Researcher: How does a small helical protein grip a surface where greasy side chains lie beside charged groups and exposed backbone? Burying either of those without a partner costs energy. The target is a transglycosylase SLT domain-containing protein from Pseudomonadota.

Target sequence: MTISKPVGKNSVNLSKDVSQIQILLNRYRTRNEPLLRVDGLCGPKTVSAIVVFQATKLGNNRPDGIVDPGGPTLRALQSGQKHDPEPKPDSVSRSDRTPSIAKTGERQIAWGARVPSDFKAKVIEISADLDMSPDLLMSAMAFESGETFRPDIKNAAGSGAVGLIQFMPSTAKALGTDTDKLSKMTATDQLDYVKKYFEGQKKKLETIEDVYMAILYPAAVGKGRDHILFGKGKKAYDQNKGLDKNEDGKTTVGEAASKVRSKLQKGLRPGYFG

Starting binder: DKLEELFKLRRKFVEAIKEVAEKIKDKKEIEKIIDEYFEIFSSQPVDLGIKLQLIKMFGQEMDLVRKSL

Folding the sequences together gives this model.
């Protein structure tokens, strides 16, 4: 992987080069650091991630926040596959800056290579309206739809759930539709209801954990990865008479969202990112 | 089977909570009832994936109830 011009503080910041650097930097983000939005826009969060990498991985006493073509920072970013196989339980941040409107079809997002261009463009549009990363939205839909992104995918358990985020029948009714109508829409048209669903959580959807909690248990949005979602107290284990171990009965928000986080990591890989 | 019984129990609990919420608008009392039923669902000795599906179905319904208060 190479870049044609410098990326970083006060640099040329070609969108293609910035996207490549954001992908590389995300491999080194710790679990306490949100993943960069891979949007090709180099703002304070991208510059900060470069500085952190230079200081911590390169031991640079005076990091400049710039990745030069063929430079030591780029070489270290490319060689770090040995340092960062899996897992990195990170979140994805919002865009680094107020962008000038780039053409939507030119932007790369998680799972973007696996969907039609009109669907991708609409995900980018509704994510901007919701003040959330399209990478998170795509990854949640990848998980909920079994990576198919079909508007008519049904839950095998007979719940009646349908589509991109597995809309429950009662949820569809509250949104002014029903699951039969949702299943007959194009995937792109169904995104209108995905947007409506998340509107109540606008500005609260900063991490993949937040997005998944909005689908799974909305009361837990914003609680953080270490929040115990269930298994609090031991009453449940006493009632089950030796079915579970005490420590295995606790599930955090992070553990509940772990498979969706895996979809985020997968969606950022070559063949899926686009 | 055990899965079907759990899904039926969830439906019964959701309906019971909705009925109480229509008659009383006391947010604190409704939250107390929701918490009690959530503990019952979350304590079930089932696979984590199945448990998360049950929690999703319950949690989304309760979000609608909360919005109605």

Modeller: It has to cover the greasy parts while satisfying the polar ones. All the structures and binding effects we discuss are computed, not measured.

Researcher: The first step puts lysine in place of Ile40 and asparagine in place of Gly59. Binder Ile40 has no lasting target contact, while Gly59 grazes target Leu216, Tyr217 and Pro218. What happens?

Modeller: This is expected to be a stronger binder, and it becomes the parent sequence for further mutations. Asn59 hydrogen-bonds to the backbone of target Leu216, while Lys40 finds no partner. The new bond is a plausible explanation, but neither mutation is tested alone.

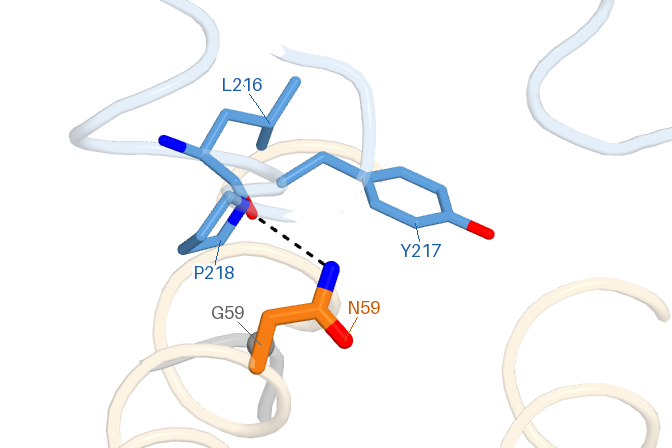
Asparagine in place of Gly59 near target Leu216, Tyr217 and Pro218, with the old residue gray, the new one orange and target residues blue. Here and below, any dashes link polar atoms that lie close in one sampled model; the text follows the consensus of the predictions, so the two can differ.

Researcher: What about glutamate in place of both Asp35 and Leu48? Asp35 has no steady contact, and Leu48 rests against target Phe230.

Modeller: The pair is expected to give a weaker binder, so the parent stays. No reliable bound arrangement emerges. A charge beside an aromatic ring may be unwelcome, though either mutation could contribute.

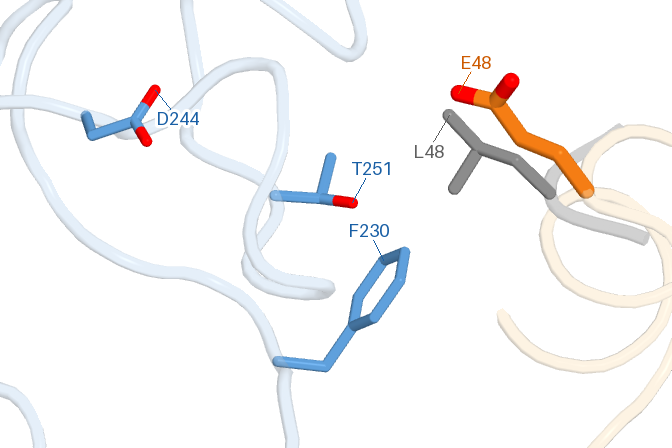
Glutamate in place of Leu48, with target Phe230, Asp244 and Thr251.

Researcher: And aspartate in place of Glu61, which hydrogen-bonds to target Ser170?

Modeller: A much weaker binder is expected, and the mutation is dropped. The model cannot place this variant confidently. Aspartate keeps the charge but is one carbon shorter, which may be awkward in this particular sequence.

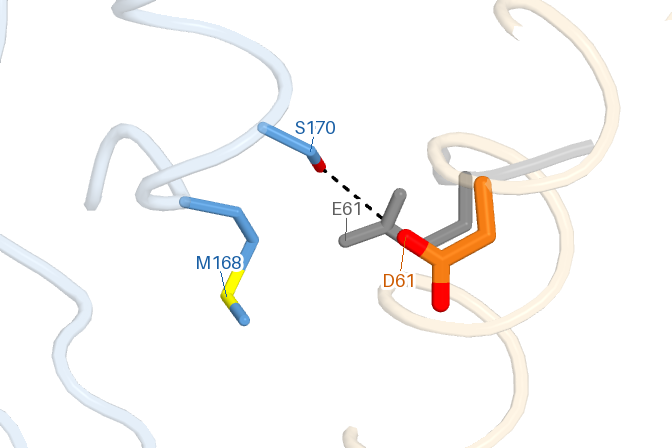
Aspartate in place of Glu61, with target Met168 and Ser170.

Researcher: Gly49, in the binder's third helix, makes no steady contact. What does glutamate in its place do?

Modeller: It is expected to make a weaker binder and is not kept. Glu49 does form a salt bridge with target Lys259. Perhaps that pairing fails to repay the cost of fitting a larger, charged residue here.

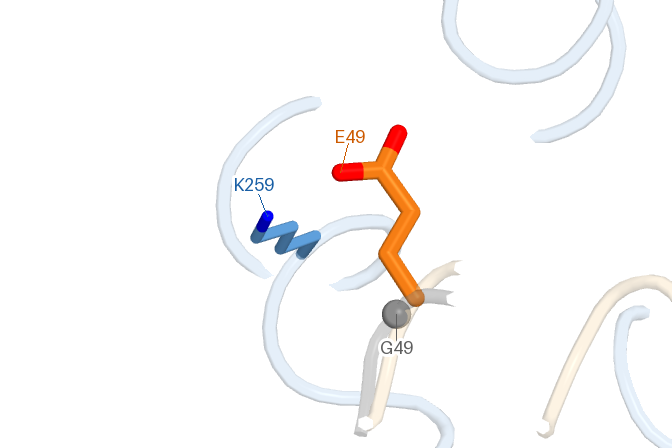
Glutamate in place of Gly49, with target Lys259.

Researcher: How about alanine in place of Glu29, a second-helix residue with no regular target partner?

Modeller: Predicted binding is about the same, and the parent stands. Ala29 has no partner either, so the interface probably notices little.

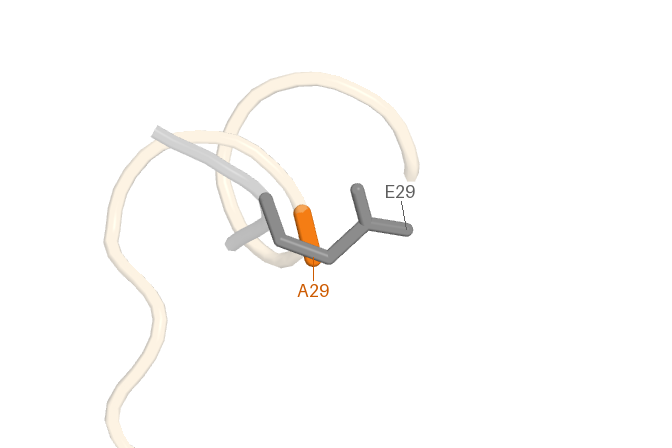
Alanine in place of Glu29, with no target residue close enough to draw.

Researcher: Take alanine in place of Leu52 and glutamate in place of Asp63. Leu52 nestles against target Leu216, Phe230 and Ala256, while Asp63 only brushes target Pro218.

Modeller: That variant is expected to be a far weaker binder and is set aside. Its position on the target is uncertain. Shrinking leucine could leave a hole in the hydrophobic contact, but Glu63's share is unknown.

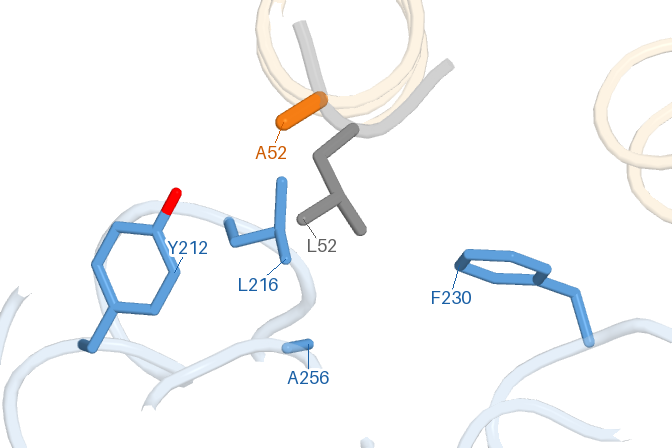
Alanine in place of Leu52, with target Tyr212, Leu216, Phe230 and Ala256.

Researcher: What follows from alanine in place of Lys12, in the first helix and without a steady target contact?

Modeller: Expected binding is essentially unchanged, so Lys12 stays. Alanine also makes no contact, suggesting this side chain matters little to the interface.

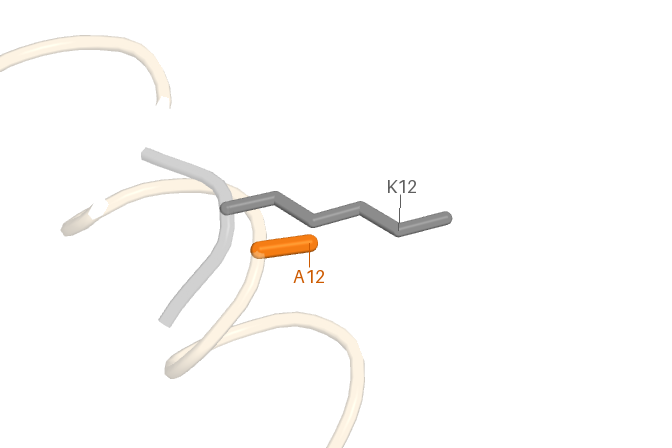
Alanine in place of Lys12, with no target residue within drawing range.

Researcher: Suppose aspartate in place of Glu61 comes with lysine in place of Ser68. Glu61 bonds to target Ser170, and Ser68 has no lasting contact.

Modeller: We would expect a much weaker binder, and neither mutation is retained. There is no dependable model of the complex. This resembles Asp61 alone, so Lys68 apparently offers no rescue.

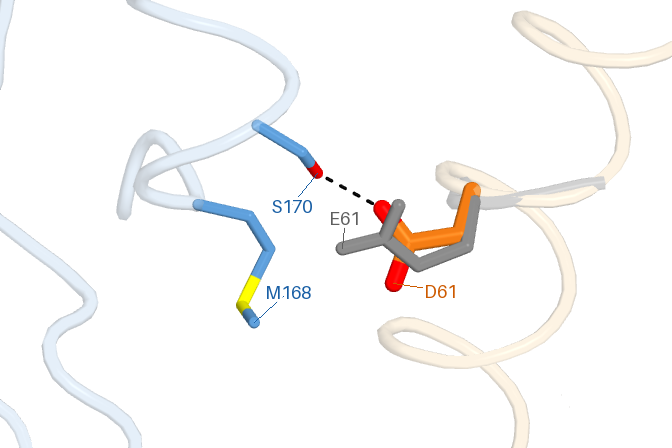
Aspartate in place of Glu61, beside target Met168 and Ser170.

Researcher: Consider alanine in place of Ser42 and tyrosine in place of Leu52. Both original residues touch target Phe230, and Leu52 also meets target Leu216 and Ala256.

Modeller: Here the expectation is a far weaker binder, leaving the parent as it is. No trustworthy fit appears. Tyrosine may be too bulky where alanine was too small, although both Leu52 replacements come with a second mutation.

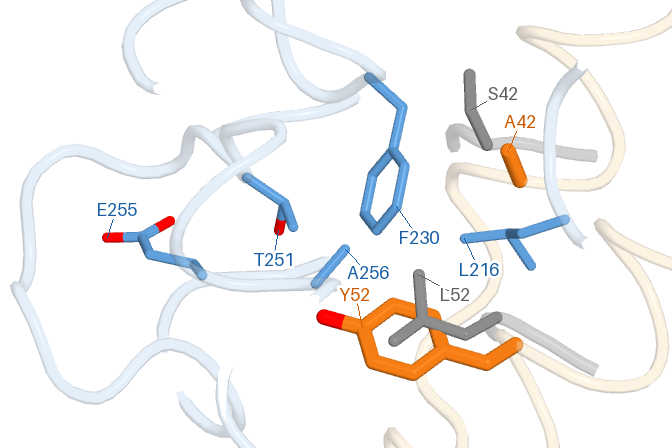
Tyrosine in place of Leu52 and alanine in place of Ser42, with target Leu216, Phe230, Thr251, Glu255 and Ala256.

Researcher: Now phenylalanine in place of Arg10, with aspartate in place of Glu61. Arg10 has no steady contact, and Glu61 has its bond to target Ser170.

Modeller: This combination is expected to be a stronger binder, and both mutations enter the parent sequence. Asp61 keeps the Ser170 bond, so the shorter side chain can reach. Phe10 makes no steady contact, but binder Phe7 takes over from binder Met57 in touching target Ser159. Since Asp61 alone fares badly on the same parent, Phe10 may help it by adjusting how the binder's helices sit. Phe10 is never tested alone.

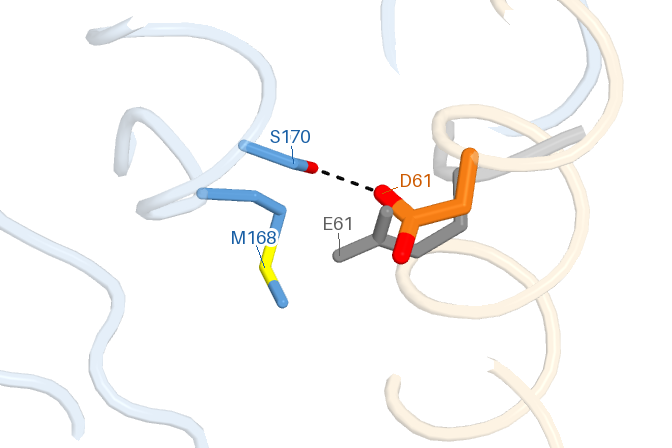
Aspartate in place of Glu61, shown with target Met168 and Ser170.

Researcher: What of arginine in place of Phe38, which lies against target Tyr217 and Phe230?

Modeller: Expect a much weaker binder, so Phe38 remains. The variant finds no convincing placement. Charged, flexible arginine is probably a poor substitute for a ring packed against two other rings.

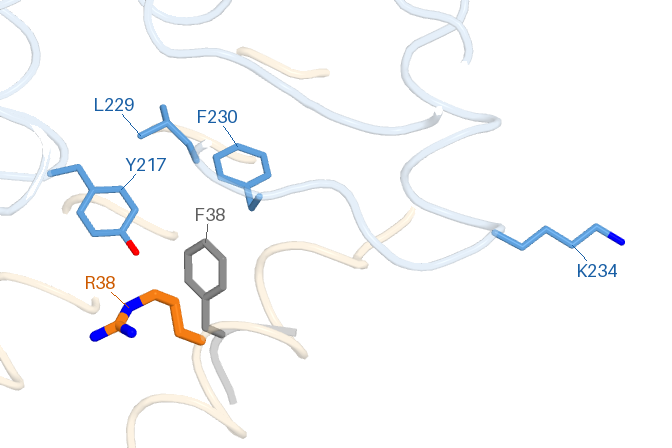
Arginine in place of Phe38, with target Tyr217, Leu229, Phe230 and Lys234.

Researcher: And phenylalanine in place of Lys51, another neighbour of target Phe230?

Modeller: It is expected to be a far weaker binder and is discarded. How it would sit is unclear. Lysine can lay its carbon chain against a ring while keeping its charge in water, and rigid phenylalanine may not fit that space.

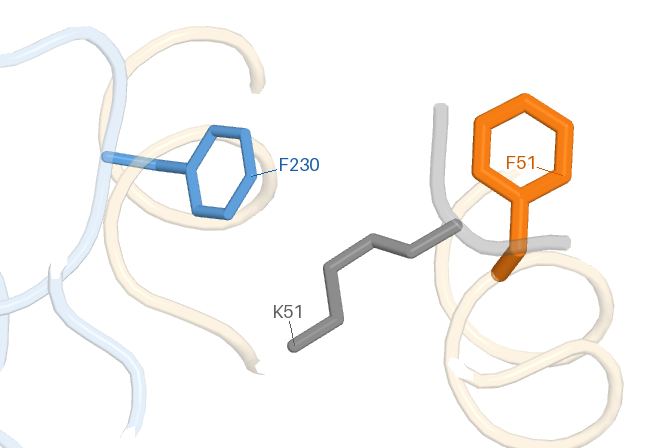
Phenylalanine in place of Lys51, overlaid on the parent's bound structure, with target Phe230.

Researcher: At the binder's tail, Leu69 has no steady target contact. What happens with glutamine in its place?

Modeller: A stronger binder is expected, and Gln69 joins the parent sequence. It has no target partner itself, though binder Gln60 now leans on target Met168. The contacts do not explain how the tail would bring this about.

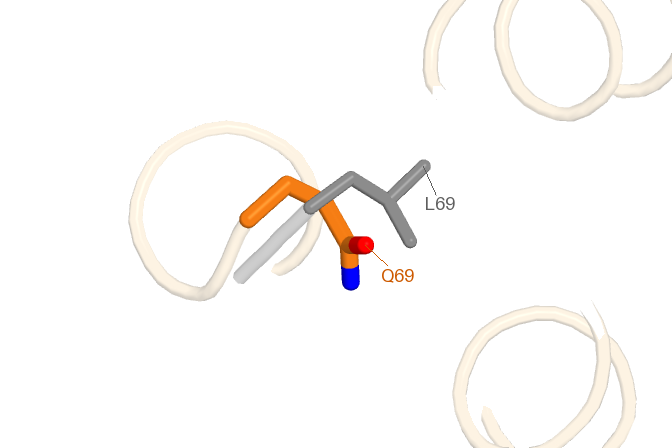
Glutamine in place of Leu69, with no target residue near enough to show.

Researcher: What about glutamate in place of Leu48 on its own? In this parent, Leu48 lightly touches target Phe230, Leu243, Thr251 and Glu255.

Modeller: The result is expected to be a much weaker binder, so leucine stays. Glu48 holds no steady contact. Binder Lys51 and Leu52 both lose target Phe230, and Leu52 also loses target Ala256. Binder Gln53 gains contacts with target Asn155 and Ser159, and binder Lys56 with target Met168, apparently without compensating. A negative charge near the hydrophobic patch and Glu255 may push this end of the helix away.

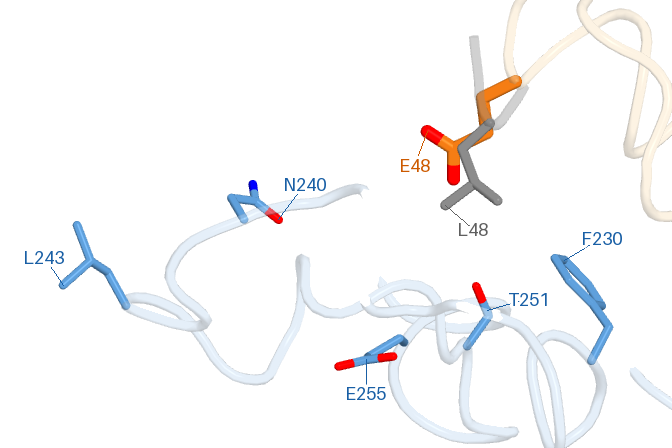
Glutamate in place of Leu48, with target Phe230, Asn240, Leu243, Thr251 and Glu255.

Researcher: Pair glutamate in place of Leu48 with threonine in place of Ile50. Leu48 has those same light contacts, and Ile50 has no steady one.

Modeller: Again a far weaker binder is expected, and the parent is retained. The bound arrangement is unresolved. Glu48 alone could account for the loss, so we learn little about Thr50.

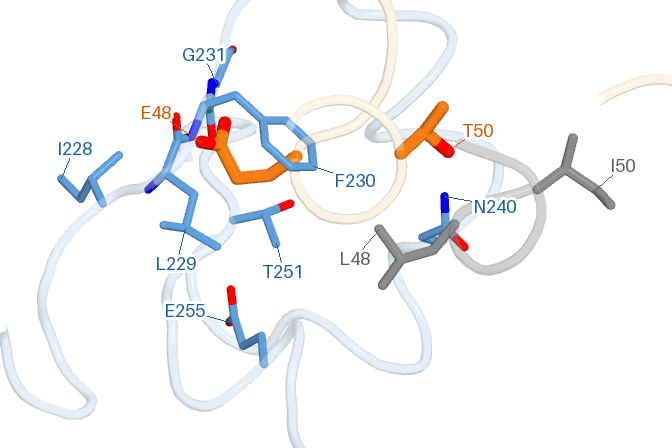
Glutamate in place of Leu48 and threonine in place of Ile50, overlaid on the parent's bound structure, with target Ile228, Leu229, Phe230, Gly231, Asn240, Thr251 and Glu255.

Researcher: How does alanine in place of Glu29 fare with threonine in place of Ile50? Neither original residue steadily touches the target.

Modeller: Together they are expected to make a much weaker binder and are not adopted. Neither new residue gains a contact, while binder Leu3 and Phe7 lose target Ala157 and binder Gln53 loses its hydrogen bond to target Asn155. Ala29 was neutral in an earlier parent, so the combination may disturb the binder's own packing.

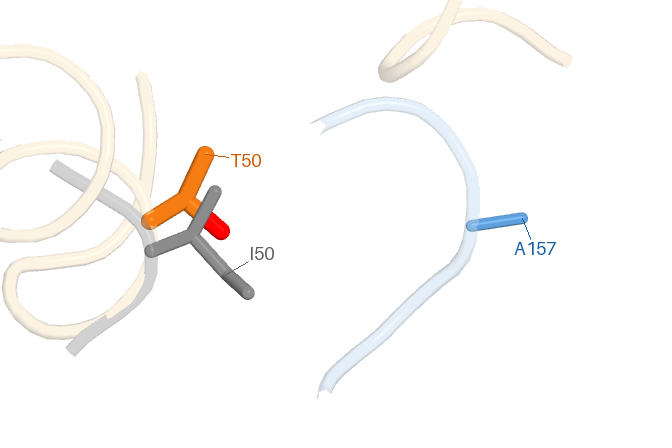
Threonine in place of Ile50, with target Ala157.

Researcher: And alanine in place of Ile17 with threonine in place of Ile50? Neither isoleucine has a regular target partner.

Modeller: This is expected to bind about as well as the parent, which stays. Neither replacement makes a steady contact. Thr50 is therefore tolerated in some company, and the contacts do not reveal why.

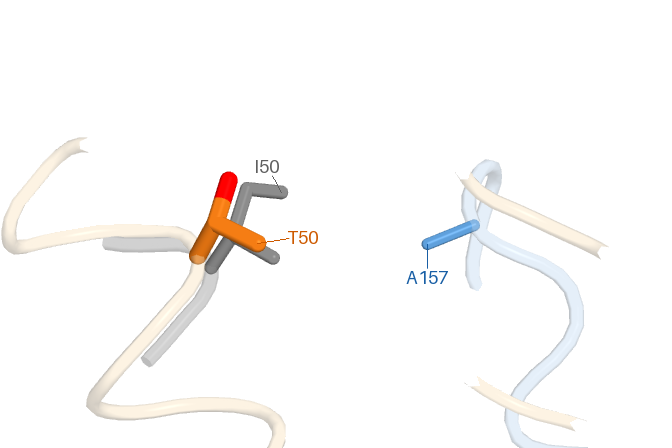
Threonine in place of Ile50, near target Ala157.

Researcher: Which design comes out best overall?

Modeller: The one carrying Phe10, Lys40, Asn59, Asp61 and Gln69. It is expected to be a far stronger binder than the start, with a confidently modelled interface.

Final binder: DKLEELFKLFRKFVEAIKEVAEKIKDKKEIEKIIDEYFEKFSSQPVDLGIKLQLIKMFNQDMDLVRKSQ

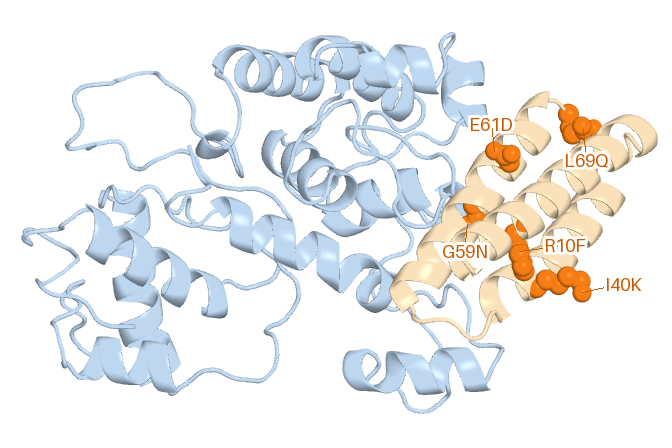
The whole final complex, with the target pale blue, the binder pale orange and side chains that differ from the start as orange spheres.

Researcher: So what does this target want from a binder?

Modeller: The predictions favor a closely fitted hydrophobic face over target Leu216, Tyr217 and Phe230. The binder supplies aromatic Phe38, aliphatic Leu52 and Ile55, small Ser42 and the flexible chain of Lys51, with Leu48 at the edge. Its Leu3 and Phe7 cover target Ala157.

Alongside, they favor precisely placed polar groups. Binder Lys56 pairs with target Glu144 and bonds to the Ile165 and Gln166 backbone. Binder Gln60 bonds to target Thr171, Tyr197 and the Ile215 backbone. No step mutates either residue, nor Leu3, Phe7 or Ile55, so their importance is inferred from contacts. Binder Asn59 bonds to the target's Leu216 backbone, and an acid at binder position 61 meets target Ser170, with aspartate favored only in the company of Phe10.

The predictions argue against arginine at binder position 38, glutamate at 48 or 49, phenylalanine at 51, and probably much smaller or larger residues at 52. They also favor judging mutations in combination, since residues with no steady target contact can still change the expected binding.